Researcher: The target, a DUF5615 domain-containing protein from Phycisphaerae, is: MKVLLDENLPHDLRRLIVGRDCFTVAYMKWNGLTNGKLLATAADAGFDVMLTLDAGIEFQHDVRQLPLSVMIVRARTSDMDDLAPLVPAILQHLAKLEPRSVVKVS

The starting nanobody is: QVQLQESGGGLVQPGGSLRLSCAASGDVSSIYFVGWYRQSPGKQRELVATILKGGATYHVYSVKGRFTISRENAKNAWYLQMNSLKPEDTGVYYCHAITSSGGQSWGQGTQVTVSS

Structure prediction before any mutation:
């Protein structure tokens, strides 16, 4: 499973996404792409899911036509102190991830 | 079912050290996430540190470099080594475990008091 971390997630979160191939948007050099372009580009590169803090992505696209899955992480802030408590739920949902679905984790 | 028991709390002077222990019993092999939380007077329970089954750890910013979470597989036990303790570290410390099925267990807590 290939996991993409959107720009609004800290790079250090990658260390806690254990057992998966996890990359950031910055590492892929995809900074500044619109959500639609980013999702299409990530799907073409073989990513299975993008993690993001951007809850608006669910309303910006037809979810029945998503090119890959999106996990919306509902953290209070982008600080690792607020994200680390959510990692167990993130990993559990990744283990049962359905293709091209939207998953919300809080 | 997983049962957790904390120990090792107490009264210590600023700059001192304590080692908290969390012993697990029951379906221990299913535990994949263990965390230490604390509840300071007048505040909500907050994460302090966590360790995943594969050994990855996270320590919150306020304790990074002073506290170390660890695991001893042979004893089904987790530890929080607390060094350079400050009065703001005072609180009740809870061990928290999450199983592969999503079940959660909490210990009853151990009091840590840092005072002159």
């Amino acid at each position: 499973m290939k996991v993409l971390l959107d720009e609004n997630l800290p790079h250090d979160l990658r260390r806690l996404i254990v057992g998966r191939d996890c990359f950031t948007v910055a590492y892929m050099k995809w900074n500044g792409l619109t959500n639609g372009k980013l999702l299409a580009t990530a799907a073409d590169a073989g990513f299975d899911v993008m993690l993001t803090l951007d809850a608006g992505i669910e309303f910006q696209h037809d979810v029945r036509q998503l090119p890959l899955s999106v996990m919306i992480v509902r953290a209070r802030t982008s600080d690792m102190d607020d994200l680390a408590p959510l990692v167990p739920a993130i990993l559990q949902h990744l283990a049962k991830l359905e293709p091209r679905s939207v998953v919300k984790v809080s | 079912q997983v049962q957790l028991q904390e120990s090792g709390g107490g009264l210590v002077q600023p700059g001192g050290s304590l080692r908290l222990s969390c012993a697990a019993s029951g379906d221990v092999s299913s535990i994949y996430f263990v965390g230490w939380y604390r509840q300071s007077p007048g505040k909500q329970r907050e994460l302090v540190a966590t360790i995943l089954k594969g050994g990855a750890t996270y320590h919150v910013y306020s304790v990074k470099g002073r506290f170390t979470i660890s695991r001893e597989n042979a004893k089904n036990a987790w530890y929080l080594q607390m060094n350079s303790l400050k009065p703001e570290d005072t609180g009740v410390y809870y061990c928290h475990a999450i199983t592969s099925s999503g079940g959660q267990s909490w210990g009853q807590g151990t009091q840590v008091t840092v005072s002159s």

Where does it sit?

Modeller: Against the target's helical residues Arg15 and Leu16, the nearby loop, and a helical stretch from Met80 to Lys96. Numbering is sequential along each chain, not an antibody scheme. Every structure and outcome here is computed, with no lab measurement.

Researcher: Is the binder improved by A56G+I98R+Q104R? Ala56 in CDR2 grazes the target's Arg15, Leu16 and Val18. In CDR3, Ile98 rests on its Pro88, and Gln104 has no lasting contact.

Modeller: It appears not; predicted binding worsens sharply. No reliable pose emerges. Arginine may suit the nonpolar proline poorly, though any of the mutations could be responsible.

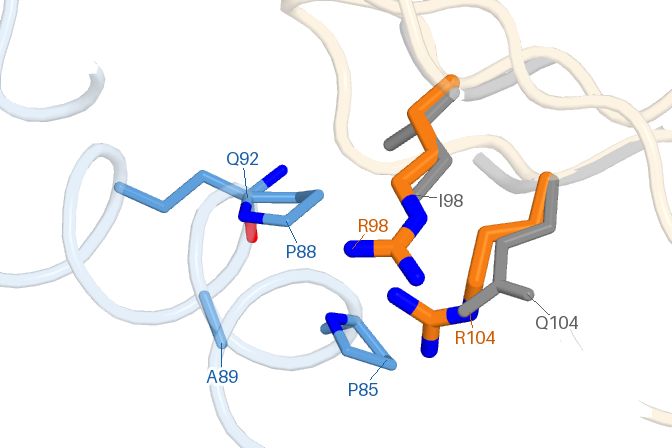
I98R and Q104R overlaid on the earlier pose near target Pro88 and Gln92, with old side chains gray, new ones orange and target residues blue. In every panel, a dashed line is a polar contact in that particular model; the description keeps to bonds found in a majority of the models.

Researcher: Verdict on Y32F+L52K? Tyr32 in CDR1 lies against the target's Pro88 and hydrogen-bonds to its backbone; Leu52 in CDR2 meets its Val18.

Modeller: Predicted to be strongly detrimental, with the binder's placement uncertain. A charge beside the hydrophobic valine is a plausible cause.

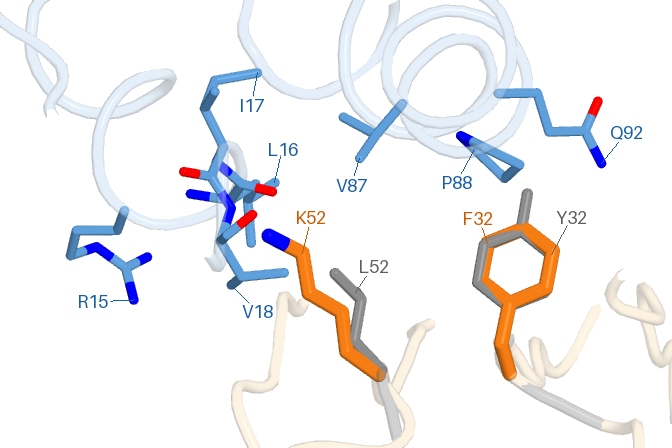
L52K and Y32F overlaid on the earlier pose near target Val18 and Pro88.

Researcher: Should I prioritize F33M+T57I? Phe33 in CDR1 covers the target's Pro88, and Thr57 in CDR2 brushes its Arg15 and Leu16.

Modeller: No, predicted binding falls. Met33 reaches Val87 as well as Pro88, while Ile57 only skims Arg15. A flexible chain may cover proline less well than a ring.

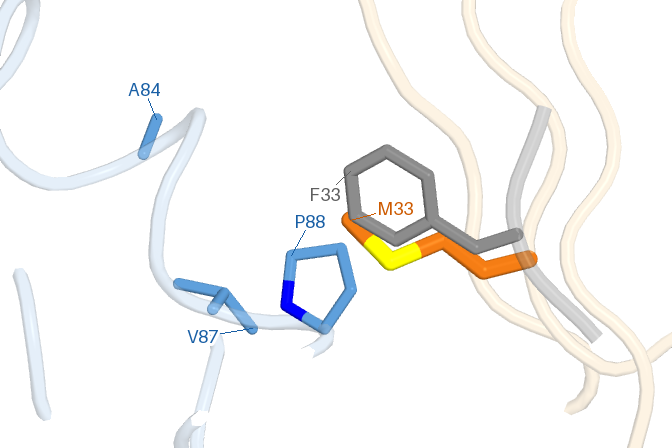
F33M with target Val87 and Pro88.

Researcher: Does Y32F+S100E improve it? Tyr32 has its Pro88 contacts, while Ser100 in CDR3 holds nothing steadily.

Modeller: It appears so, and this becomes the running best. Phe32 lies against the target's Pro88, Leu91 and Gln92, and the backbones of binder Glu100 and Thr99 hydrogen-bond to Gln92. These gains probably outweigh the lost hydroxyl bond. Phe32 also featured in the earlier collapse, which points suspicion at Lys52.

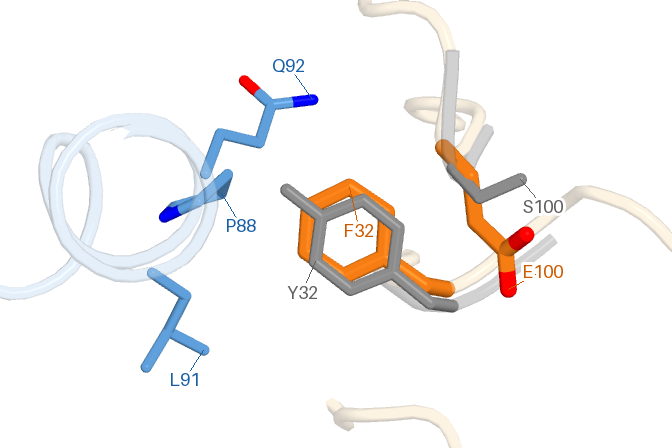
Y32F and S100E with target Pro88, Leu91 and Gln92.

Researcher: Verdict on F32W+A56S+S101G? Phe32 has that helix packing, Ala56 grazes the target's Arg15 region, and Ser101 in CDR3 skims its Gln92.

Modeller: Very detrimental in the prediction. Ser56 bonds to Arg15's backbone and Trp32 keeps Pro88 and Leu91, but Trp32, Gly101 and Thr99 lose their contacts or bond with Gln92. A bulkier ring or looser CDR3 may disturb the fit.

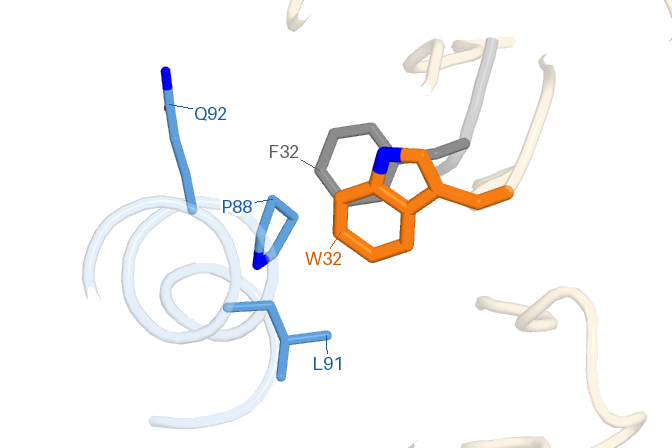
F32W with target Pro88, Leu91 and Gln92.

Researcher: Should I prioritize F32L+Y58F? Phe32 is as before. Tyr58 in CDR2 nestles against the target's Leu16, Met80, Asp81 and Ala84, hydrogen-bonding to Asp81's side chain and backbone.

Modeller: No, expected binding falls steeply. Phe58 keeps the packing without the bonds, Leu32 disengages, the pose shifts, and Thr99 releases Gln92. Loosening both areas together may be the problem.

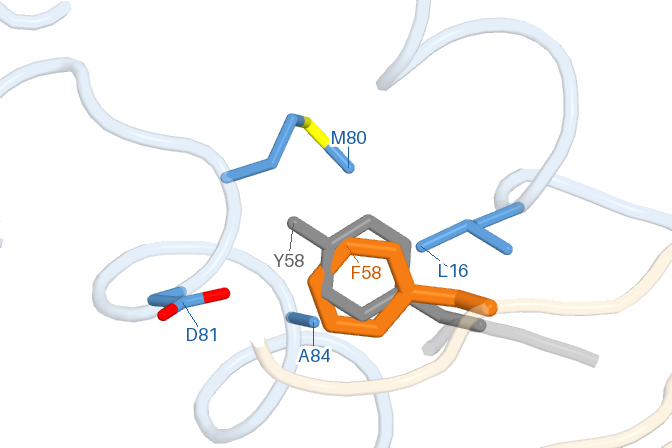
Y58F with target Leu16, Met80, Asp81 and Ala84.

Researcher: Is the binder improved by F32E+T57Y? Phe32 still sits on the target's Pro88, Leu91 and Gln92; Thr57 just brushes its Leu16.

Modeller: The prediction says so, making this the running best. Yet Glu32 has no stable partner, and Tyr57 only grazes Arg15 and Leu16. The contacts don't explain the gain.

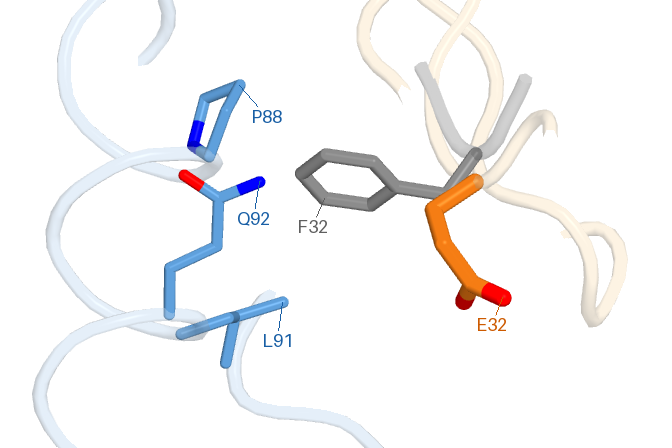
F32E with target Pro88, Leu91 and Gln92.

Researcher: Verdict on F33L+E100Y? Phe33 now covers the target's Pro88 and Leu91, and Glu100 lightly touches its Gln92.

Modeller: Detrimental, as modelled. Leu33 meets Val87 and Leu91 but leaves Pro88, Tyr100 skims Ala95, and Thr99's bond goes. Binder Glu32 gains Leu91 and a salt bridge to target Arg20, and Leu52 gains Leu16, but perhaps not enough to offset losing the ring on the proline.

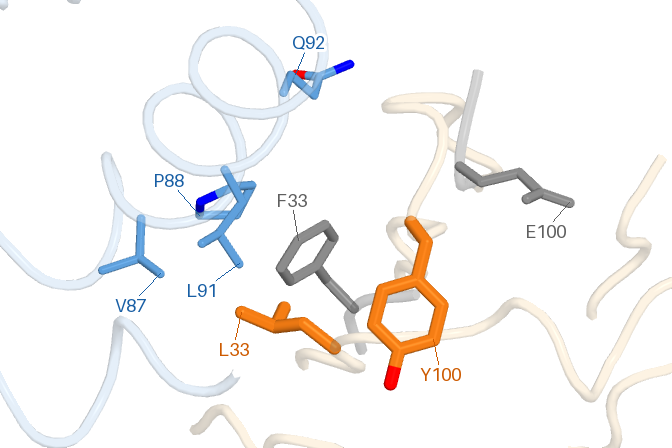
F33L and E100Y with target Val87, Pro88, Leu91 and Gln92.

Researcher: Should I prioritize F33Y+Y57T+Q104S? Phe33 has the same contacts, Tyr57 grazes the target's Arg15 and Leu16, and Gln104 has no steady partner.

Modeller: Yes, predicted binding rises, and these carry forward in the running best. Tyr33 spans target Val87, Pro88 and Leu91, Thr57's backbone bonds to Arg15, and Ser104 brushes Gln92. Binder Glu32 pairs with Arg20 and touches Val18, while Leu52 adds Leu16. Thr99's bond is lost, but broader nonpolar coverage plus the charge pair plausibly compensates.

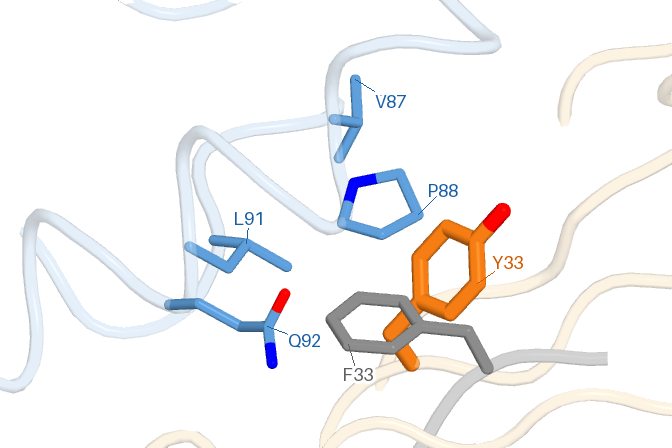
F33Y with target Val87, Pro88, Leu91 and Gln92.

Researcher: Does Y33L+T57Q improve it? That replaces the ring on the target's helix and the residue bonded to its Arg15.

Modeller: It appears not; computed binding worsens. Gln57 preserves the backbone bond, while Leu33 keeps Pro88 and Leu91 but loses Val87. The smaller side chain is the likelier cause.

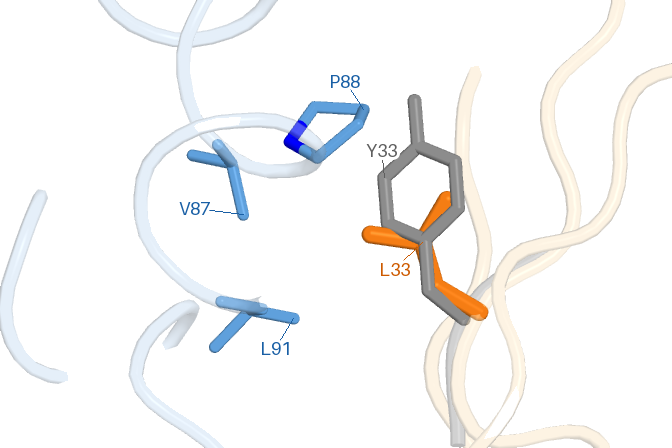
Y33L with target Val87, Pro88 and Leu91.

Researcher: Verdict on A56L+I98F? Ala56 now rests against the target's Arg15, and Ile98 against its Pro88 and Gln92.

Modeller: Severely detrimental by prediction, with no trustworthy pose. Both side chains grow at existing contacts, so either could crowd the interface.

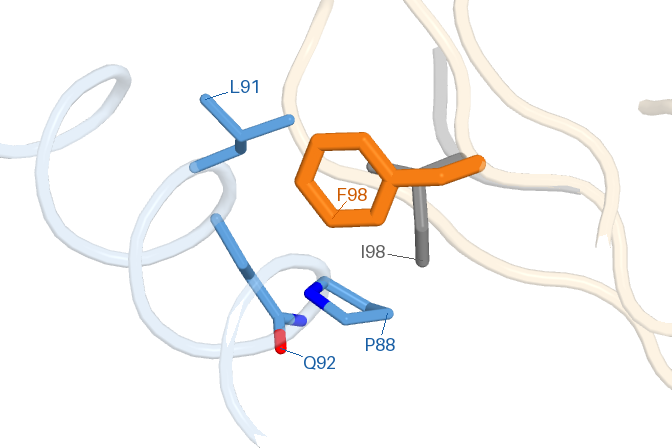
I98F with target Pro88, Leu91 and Gln92.

Researcher: Should I prioritize L52M+Y58L? Leu52 touches the target's Leu16 and Val18; Tyr58 retains its packing and Asp81 bonds.

Modeller: No particular reason; predicted binding is about unchanged, and the running best stays. Met52 keeps both contacts, while Leu58 holds only Met80 and Ala84. Tyr58's hydrogen bonds thus look dispensable here, so their loss may not explain the earlier Y58F mutant.

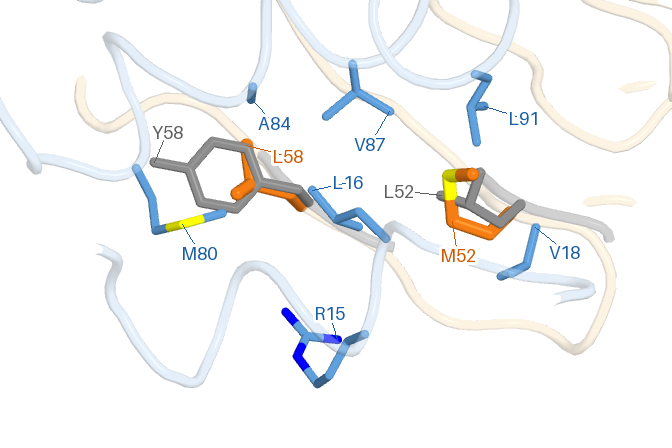
Y58L and L52M with target Leu16, Val18, Met80 and Ala84.

Researcher: Is the binder improved by E32H+L52N+I98R? Glu32 pairs with the target's Arg20 and touches its Val18 and Leu91. Leu52 sits on Leu16 and Val18, Ile98 on Pro88 and Gln92.

Modeller: It appears not; modelled binding is far worse, and no convincing pose forms. Removing the acid while making two hydrophobic contacts polar probably costs too much.

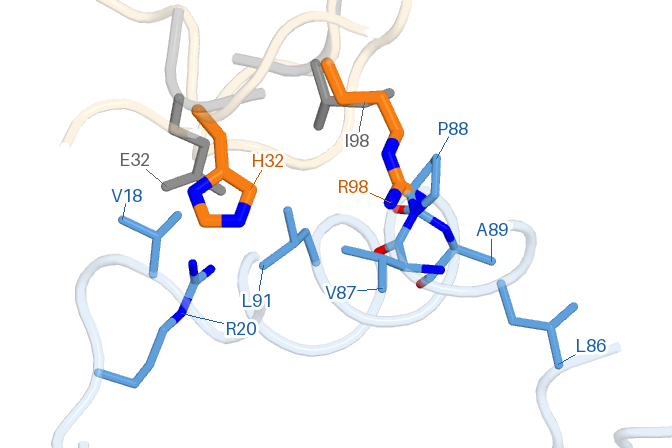
I98R and E32H overlaid on the earlier pose near target Arg20, Pro88 and Leu91.

Researcher: Verdict on Y33H+S104K? Tyr33 spans the target's Val87, Pro88 and Leu91, and Ser104 brushes its Gln92.

Modeller: Predicted to be highly detrimental, again without a dependable pose. Histidine may be too small and polar for that patch, though the lysine could contribute.

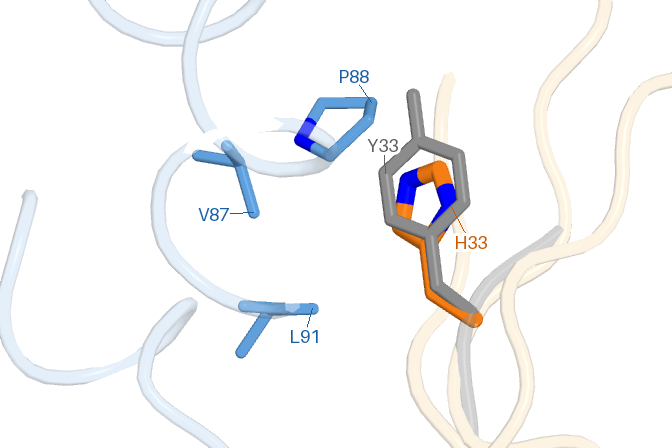
Y33H overlaid on the earlier pose near target Val87, Pro88 and Leu91.

Researcher: Should I prioritize E32Y+I98M? Glu32 supplies the salt bridge to the target's Arg20, and Ile98 meets its Pro88 and Gln92.

Modeller: No, expected binding falls. Tyr32 bonds to Pro88's backbone and touches Pro88 and Leu91, but the salt bridge goes. Met98 keeps only Pro88, binder Tyr33 loses Val87 and Leu91, and binder His96 leaves Pro88. The restored tyrosine may compete with its neighbor for the helix.

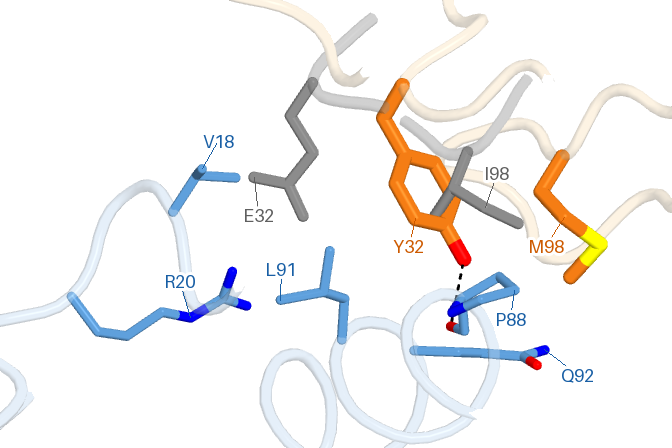
E32Y and I98M with target Val18, Arg20, Pro88 and Leu91.

Researcher: Does L52F+T57S+I98L improve it? Leu52 sits on the target's Leu16 and Val18, Thr57 bonds to its Arg15, and Ile98 meets its Pro88 and Gln92.

Modeller: It appears not; predicted binding drops heavily. Phe52 adds Val87 and Leu91, and Leu98 adds Leu91, but Tyr33 loses both and Ser57 disengages. The newcomers may displace Tyr33 from its patch.

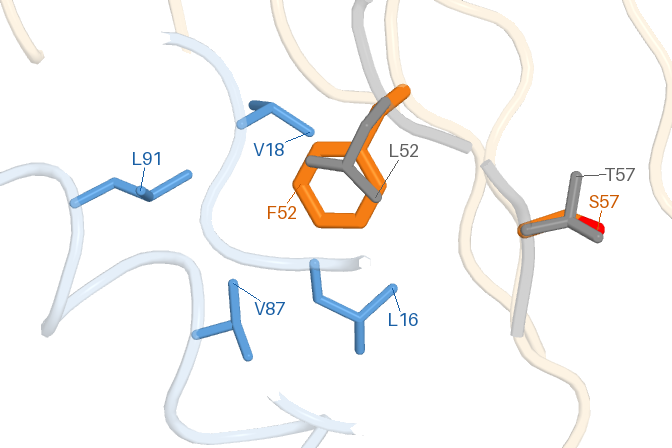
L52F and T57S with target Leu16, Val18, Val87 and Leu91.

Researcher: Which design is best overall?

Modeller: The one carrying Y32E+F33Y+S100E+Q104S relative to the start. It is predicted to bind far better, with a confidently modelled interface: QVQLQESGGGLVQPGGSLRLSCAASGDVSSIEYVGWYRQSPGKQRELVATILKGGATYHVYSVKGRFTISRENAKNAWYLQMNSLKPEDTGVYYCHAITESGGSSWGQGTQVTVSS

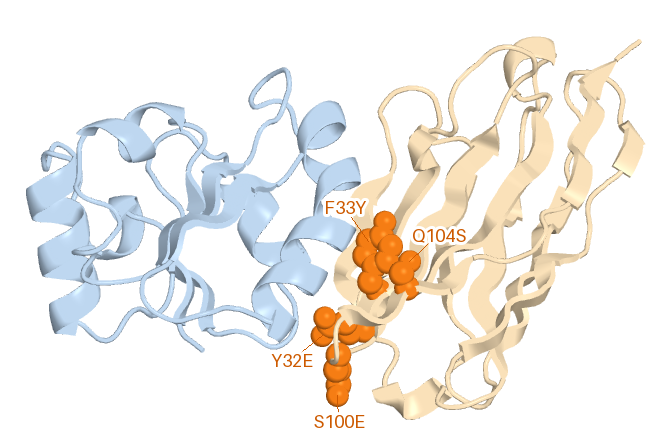
The final complex, with the target pale blue, the binder pale orange and side chains differing from the start as orange spheres.

Researcher: What does this target want from a binder?

Modeller: Mutations always came in groups, so individual preferences are inferred. The predictions favor tyrosine at binder position 33 over the target's Val87, Pro88 and Leu91, with Ile98 alongside on Pro88 and Gln92. They favor glutamate at 32 near target Arg20, and leucine or methionine at 52 against Leu16 and Val18. Binder position 58 covers Met80 and Ala84 with tyrosine, though leucine is tolerated alongside Met52.

Around this core, binder Ala56 and Thr57's backbone meet Arg15, and Gly102's backbone bonds to Gln92. Framework Leu47 rests on target Ala84 and Pro85, while Val60 and Tyr61's backbone engage Asp81.

The predictions disfavor polar or charged side chains at 52 and 98, smaller or more polar replacements for the ring at 33, and added bulk that crowds that ring off the helix.